A phenylalanine on a strand of the target sits in the middle of this binding site, flanked by charged residues, with helices on one side and a proline-bearing loop on the other. The target is a guanylate cyclase domain-containing protein from Thermomonosporaceae, and the binder is a nanobody. Nothing here is measured: structures and binding effects alike are computational predictions.

Target sequence: MNRTIIGTDIVGFGHDRRRDAGTQAFLRDRMYGVLSDAFKITGLPWEDCRFEDRGDGVLIITPLDVDPAEAMDPLAHHLAALLRHANRLANPISRLRLRVAVHSGRVHEDPFGVHGDAVNHMARLLDAAAFKDAIEDAGADVGLLVSGALFGEATAASIMVNPAAYREIEVTNKETRTVAHLWLSA

Starting nanobody: DVQLVESGGGLVNPGGSLRLSCAASGRTSSILATGWFRQAPGKEREFVVAINFIGKTKDAVSLEGRFTISRDNAKNTVYLQINSLRPEDTAVYYCASARDSGLYYVDYPEFFNYWGQGTLVTVSS

Predicted complex (target, then binder):
Amino acid sequence: MNRTIIGTDIVGFGHDRRRDAGTQAFLRDRMYGVLSDAFKITGLPWEDCRFEDRGDGVLIITPLDVDPAEAMDPLAHHLAALLRHANRLANPISRLRLRVAVHSGRVHEDPFGVHGDAVNHMARLLDAAAFKDAIEDAGADVGLLVSGALFGEATAASIMVNPAAYREIEVTNKETRTVAHLWLSA
Amino acid sequence: DVQLVESGGGLVNPGGSLRLSCAASGRTSSILATGWFRQAPGKEREFVVAINFIGKTKDAVSLEGRFTISRDNAKNTVYLQINSLRPEDTAVYYCASARDSGLYYVDYPEFFNYWGQGTLVTVSS
């Protein structure tokens, strides 16, 4: 059975030396609050997910039978609105911007954590240079990158996804090239 | 980097109650689960109870619900309430924290990333 795999990263979390430990703690707290609100408004079962904190972001694994299309357009629109509100009075160092990667696949769990090829694929999407460059070029507060497999399945099966809102990008990882679909906030 | 400090241990009469505290500092937003373990003299460390950041809990079945976990997010502190104390509850009590919210594996010490130094609870015979 497939799980929806959602990874988030705070844009520029540790790279801007003006972001001291207090600012980093603020951004992390804000990320969790915005994610929680966005999930609940979207109807994603926040309280039933498994979470793994990654320092500069979080890995989120949904329970079985969640429609992964909910984590695409519906989630992205709510994240963008919540971040626009949260950032109204932010300066550049306190402004919260998020990259979000979404994939669907099998997940393996043991006492040491959450593993598997699907989790690794989501992580590669999240860290892709093309994704990072695209969000910076747009100046967007939210970027959502959806795996090619998930995008293909969701657009065939769900009316909740607007394919025209996405741009196809190529994600290159050392030995492989894959296609993913990018949504950027205005 | 998370630091955990337990407090509240001491000498208590059988049938009494005690509340232990686990105060966290450092990168506390990374704490997605907190658990209590105990180790009696000459015995292996055993799981008592855990809570994740959502508020869901898991108890060791053998402890018959006498151990209640709660948290105060404003103080970055997790509490262990121990009721109806028995001499066999005498142990060093440890708190531990994890960056993972899953409750299925909290009875494995390997699940936890950081540990406190422990606080001694002694129940007189």

Numbering runs sequentially along each chain, with no antibody scheme. The central phenylalanine is the target's F51, on the strand from R50 to D53. The binder's CDR1 meets this strand and the helical residues Q24, R28 and Y32, while CDR2 lies against the target's W46 to D48. CDR3 follows the strand and reaches the target's E109 to F112. Each step edits the current lead, which is the best design so far and initially the starting nanobody.

What does G102N do to the binder's recognition of the target? Predicted recognition looks essentially the same. The CDR3 glycine only grazes the target's R50, whereas asparagine rests against it and hydrogen bonds to the target's E109. Burying a polar amide costs it contact with water, which may cancel the gain. The edit is not kept.

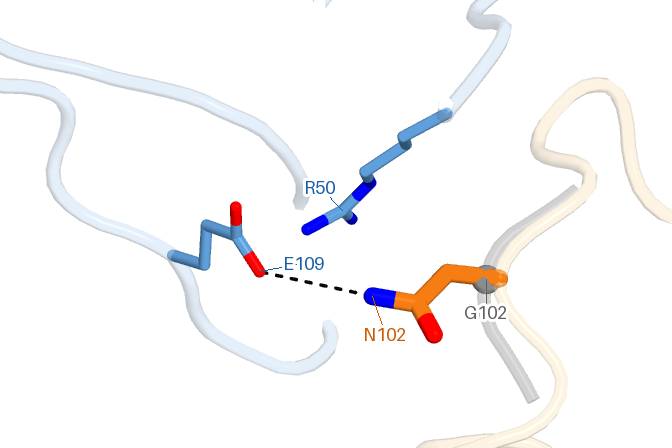
G102N beside the target's R50 and E109, with the old side chain gray, the new one orange and target residues blue. In every panel, a dashed line is a polar contact in that particular model; the discussion ignores those that don't recur across predictions.

Would the binder bind better or worse after Y108N? Far worse, according to the prediction, so tyrosine stays. Both residues at this CDR3 position touch the target's P111. An aromatic ring offers proline a broad face to stack on, and a small polar amide is probably a poor substitute.

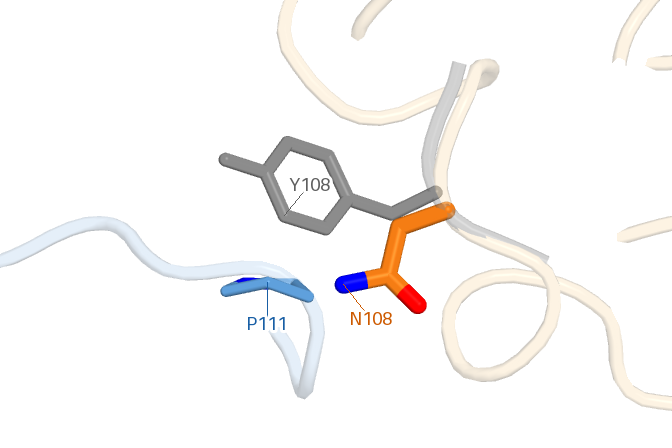
Y108N with the target's P111.

How would S29H and Y105H together change engagement with the target? They weaken predicted engagement and are dropped. In CDR1, histidine keeps a hydrogen bond to the target's R28 and presses against R28 and A25, but loses serine's backbone hydrogen bond. The binder's nearby R27 also lets go of the target's Q24 and R28. In CDR3, H105 still lies on the target's E109, D110 and P111, without tyrosine's hydrogen bond to the E109 backbone. Either edit could be responsible.

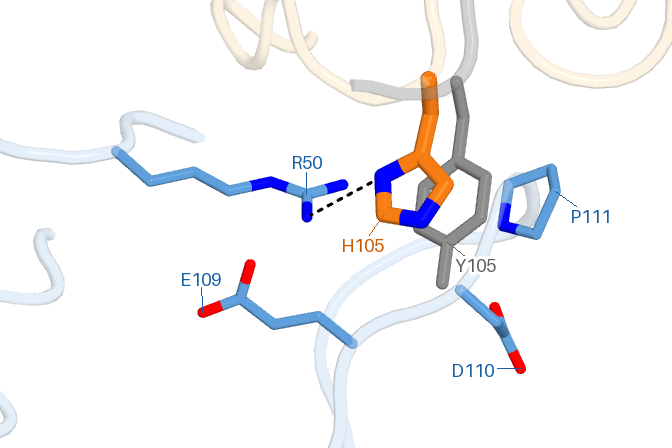
Y105H among the target's R50, E109, D110 and P111.

In short, what is the expected effect of R99A on binding? Little or none, and the current lead stands. This CDR3 residue hydrogen bonds to the target's D53 backbone to backbone, which alanine does too. The binder's R27 again loses its contacts with the target's Q24 and R28, suggesting that they contribute little.

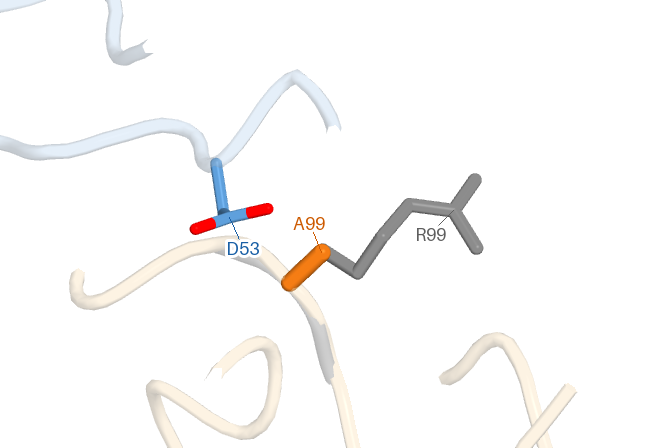
R99A next to the target's D53.

Is the binder stronger or weaker than the current lead after I54T and Y105I? It is predicted to be much weaker, and neither edit stays. In CDR2, isoleucine contacts the target's W46 and E47, while the smaller, more polar threonine reaches only E47. I105 gives up tyrosine's hydrogen bond and its spread across the target's E109 to P111, merely brushing the proline. The binder's F53 gains contact with the target's Y32, and the binder's R27 disengages. Lost packing at two places is a plausible cause, though their shares are unknown.

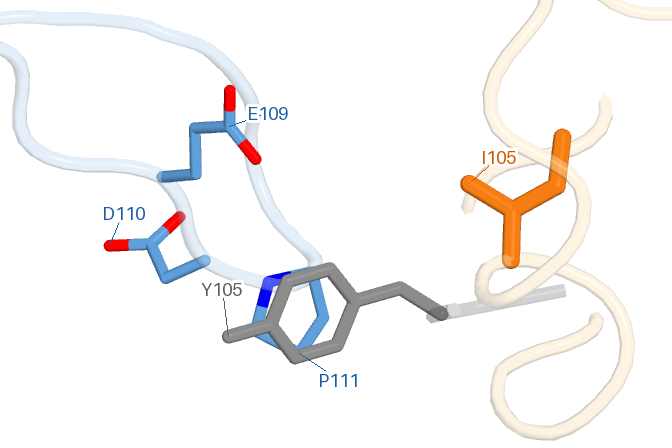
Y105I with the target's E109, D110 and P111.

How do I54L and Y105F affect recognition of the target? Predicted recognition improves, and this design becomes the current lead. Leucine keeps isoleucine's contacts with the target's W46 and E47 and also reaches F51, so its different branching may suit this aromatic patch. F105 loses the hydrogen bond to the target's E109 backbone, but its ring still covers E109, D110 and P111. This step alone cannot assign the gain to either edit.

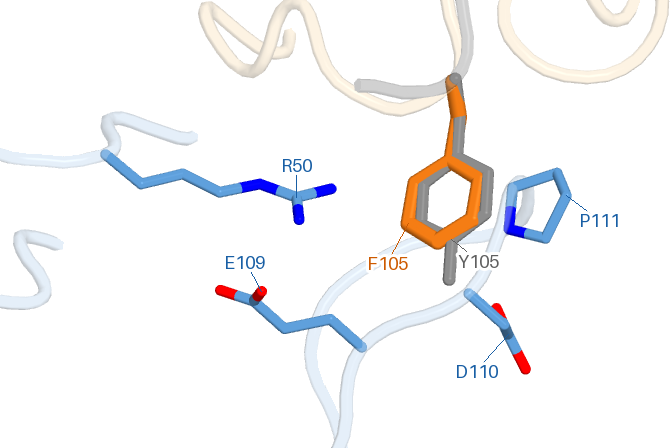
Y105F alongside the target's R50, E109, D110 and P111.

Would binding be better or worse with G102D? Neither: it should be similar, so the edit is set aside. Where glycine hardly meets the target's R50, aspartate leans on it and forms a salt bridge. It also brings a negative charge close to the target's E109, and the binder's L54 loses touch with the target's F51. Attraction and repulsion may roughly balance.

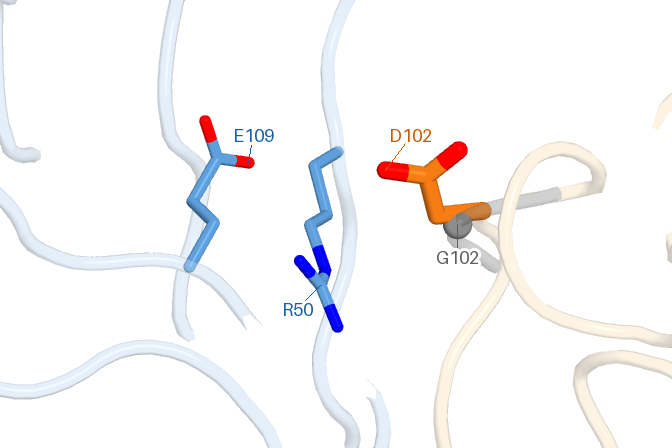
G102D with the target's R50 and E109.

How would D100N change the binder's engagement? It leaves predicted engagement about unchanged, and aspartate is retained. In CDR3, D100 forms a salt bridge with the target's R50 but sits near the like-charged E52. Neutral asparagine gives up both interactions and only skims the target's F51, E52, E109, G113 and V114. The salt bridge seems to be worth little once the neighbouring repulsion is counted.

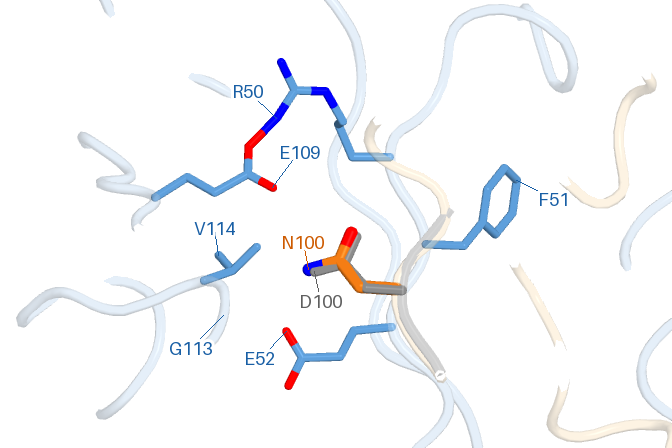
D100N amid the target's R50, F51, E52, E109, G113 and V114.

What effect are D100L and F105S expected to have on binding? They are expected to diminish it greatly, and both are discarded. The model cannot place this binder reliably, so its new contacts are unknown. Leucine removes the charge that pairs with the target's R50, and serine removes the ring covering the target's E109 to P111. Since D100N gives up that charge at little cost, the missing ring or a poor fit for leucine are likelier causes.

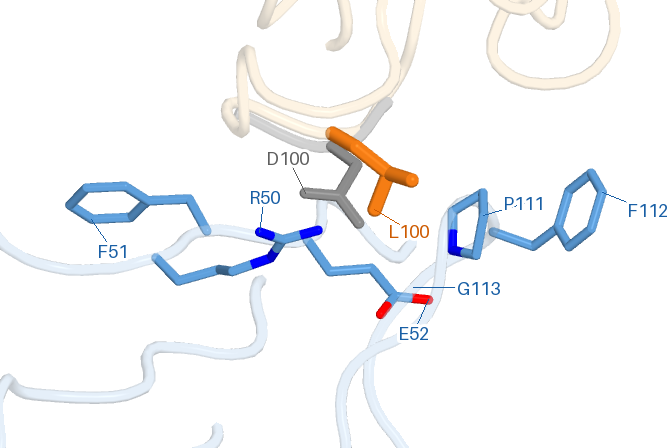
D100L with the target's R50, F51, E52, P111, F112 and G113.

Is the binder stronger or weaker after L32F and F111Y? Much weaker in the prediction, so the current lead stands. Again no trustworthy bound arrangement emerges. In the current lead, L32 of CDR1 nestles among the target's Y32, F51, E52 and D53, while F111 of CDR3 lightly touches the target's R50 and P111. A bulky ring might crowd the leucine's niche, or the added hydroxyl might disturb CDR3, but the two cannot be separated.

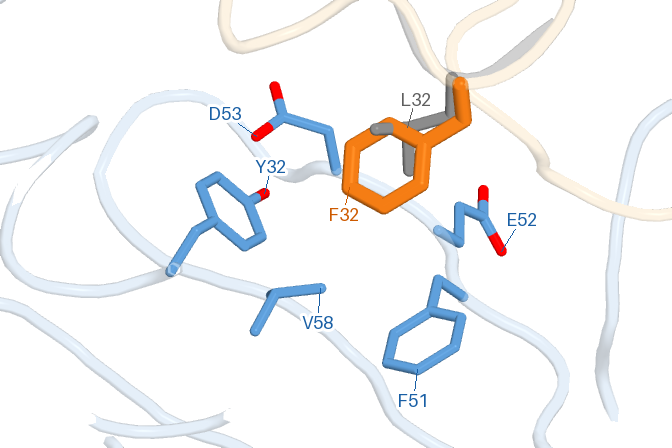
L32F among the target's Y32, F51, E52, D53 and V58.

What does G102A mean for recognition of the target? Recognition is predicted to improve, and the edit joins the current lead. Alanine's methyl group turns glycine's glancing touch on the target's R50 into packing. The binder's D100 also settles against the target's E52, although the binder's L54 leaves the target's F51. Asparagine and aspartate reach R50 too, without a gain, so the advantage may lie in filling the space and steadying the loop without burying a polar group.

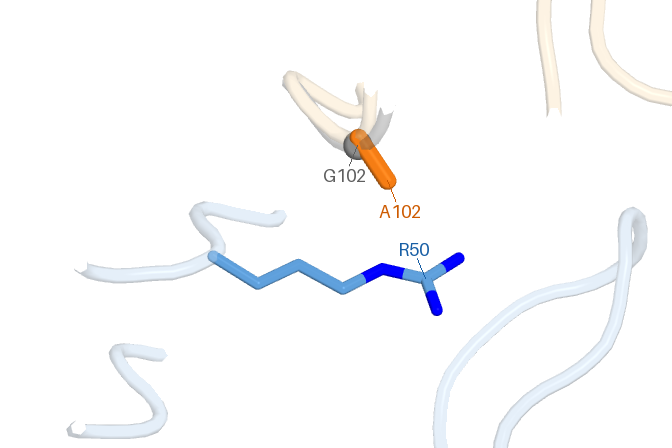
G102A beside the target's R50.

Would the binder bind better or worse after Y104D? Better, the prediction says, and the edit is carried forward. Neither tyrosine nor aspartate at this CDR3 position makes lasting contact with the target, so the contacts do not explain the result. An effect on the loop's shape or its exposure to water is possible.

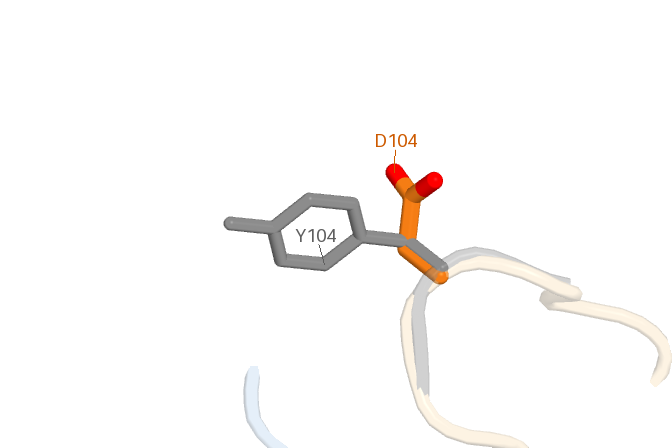
Y104D, with no target residue near enough to be drawn.

How would S29D and F105V alter engagement with the target? They weaken it in the model and are not adopted. Aspartate replaces serine's hydrogen bond to the target's R28 with a salt bridge and a backbone hydrogen bond, and lies against A25 and R28. Valine touches only the target's P111, whereas phenylalanine in the current lead spans R50, E109, D110 and P111. The binder's D100 also comes away from the target's E52. The lost ring may outweigh the new charge pair, although neither edit is tested alone.

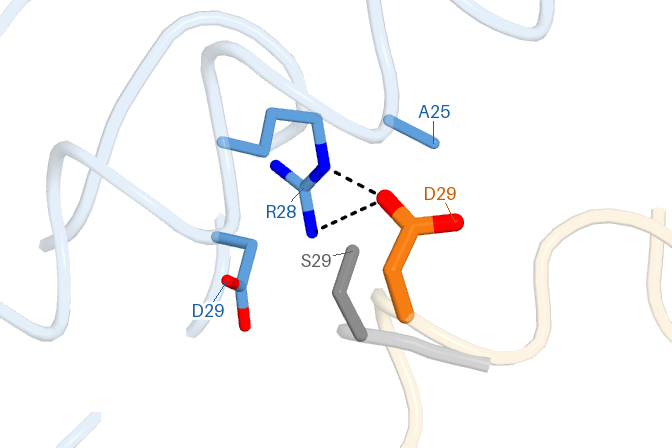
S29D with the target's A25, R28 and D29.

Briefly, what is the expected effect of R99I? It is expected to diminish binding, so arginine stays. The backbone hydrogen bond to the target's D53 survives, but the adjacent binder residue D100 stops resting on the target's E52. Because alanine is tolerated here in an earlier design, losing the charge is an unlikely explanation. Isoleucine's branching close to the backbone may instead distort CDR3.

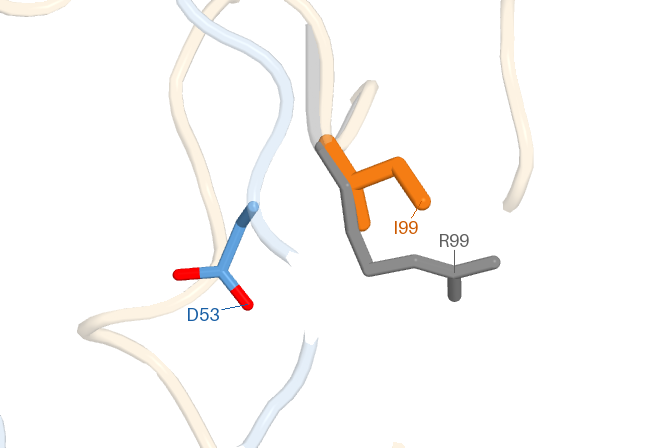
R99I next to the target's D53.

Is the binder stronger or weaker than the current lead after F105Y? It is predicted to bind about the same, and phenylalanine remains. Tyrosine covers the same target residues, R50, E109, D110 and P111, and restores the hydrogen bond to the E109 backbone. The ring therefore seems to matter more than the hydroxyl. This also suggests that I54L supplies the earlier gain shared with Y105F, though the surrounding sequence now differs.

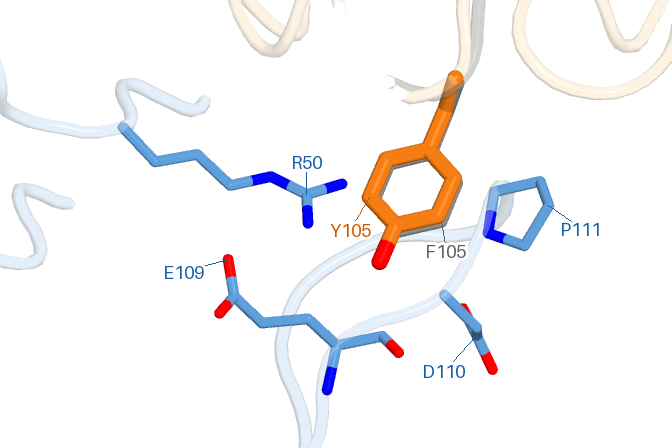
F105Y against the target's R50, E109, D110 and P111.

How does F111V affect recognition of the target? Predicted recognition suffers, and the edit is dropped. Like phenylalanine, valine contacts the target's P111, but the binder's F105 loses the target's R50 and the binder's D104 ends up near the like-charged target E109. The binder's L54 does regain the target's F51. These shifts suggest that the large ring helps hold CDR3 in shape.

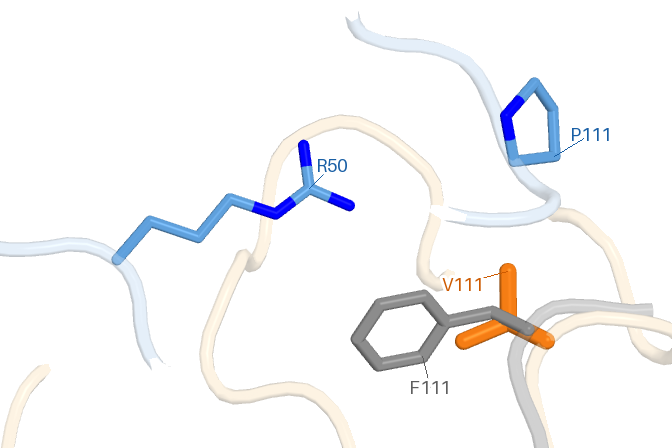
F111V with the target's R50 and P111.

Would binding be better or worse with F111Q? Worse, the model indicates, so phenylalanine is kept. Glutamine makes only faint contact with the target's P111, where the ring sits firmly. Together with the valine result, this suggests that the position needs a large nonpolar side chain.

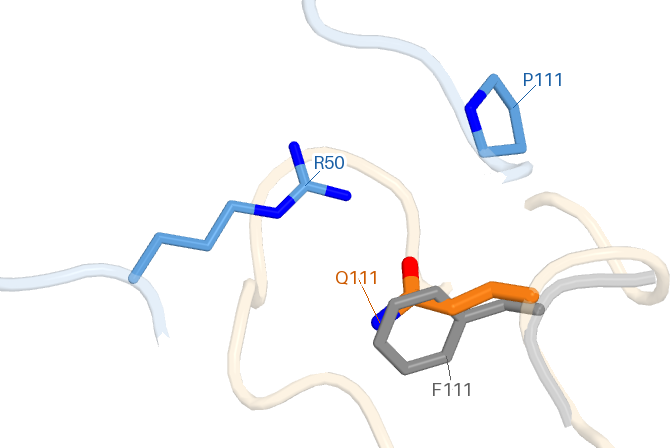
F111Q near the target's R50 and P111.

The best design overall carries I54L, G102A, Y104D and Y105F. It is predicted to bind far better than the starting nanobody, with a confidently modelled interface.

Final nanobody: DVQLVESGGGLVNPGGSLRLSCAASGRTSSILATGWFRQAPGKEREFVVAINFLGKTKDAVSLEGRFTISRDNAKNTVYLQINSLRPEDTAVYYCASARDSALDFVDYPEFFNYWGQGTLVTVSS

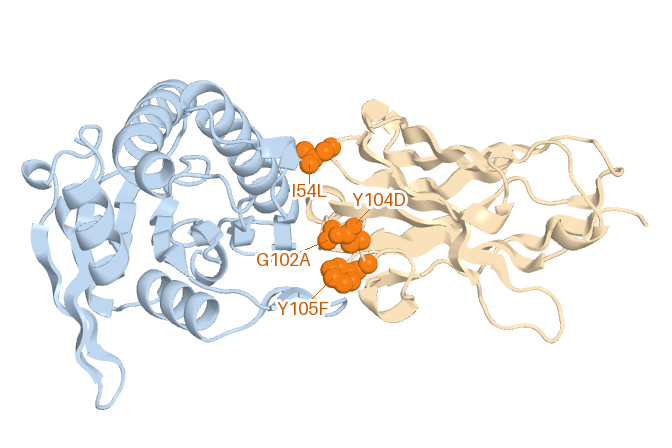
The whole final complex, with the target pale blue, the binder pale orange and side chains that differ from the start as orange spheres.

What does this target want from a binder? The predictions favor backbone pairing along its central strand, with nonpolar packing on both sides. The binder's positions 99 and 101 hydrogen bond to the backbone of the target's D53 and F51. On the helical side, the binder's L32, F53 and L54 cover the target's Y32, F51 and W46, with leucine the apparent preference at 54. The binder's S29 and K56 add polar links to the target's R28 and D48.

Around the target's P111, the predictions favor aromatic rings on the binder: phenylalanine or tyrosine at 105, tyrosine at 108 and phenylalanine at 111. Alanine suits binder position 102, beside the target's R50, and aspartate is preferred to tyrosine at 104 for reasons the contacts leave open.

The predictions argue against trading those rings for small or polar side chains, against isoleucine at 99 and, less certainly, against extra bulk at 32. Added hydrogen bonds and salt bridges bring no clear predicted gain here, perhaps because the target's positive and negative charges lie so close together.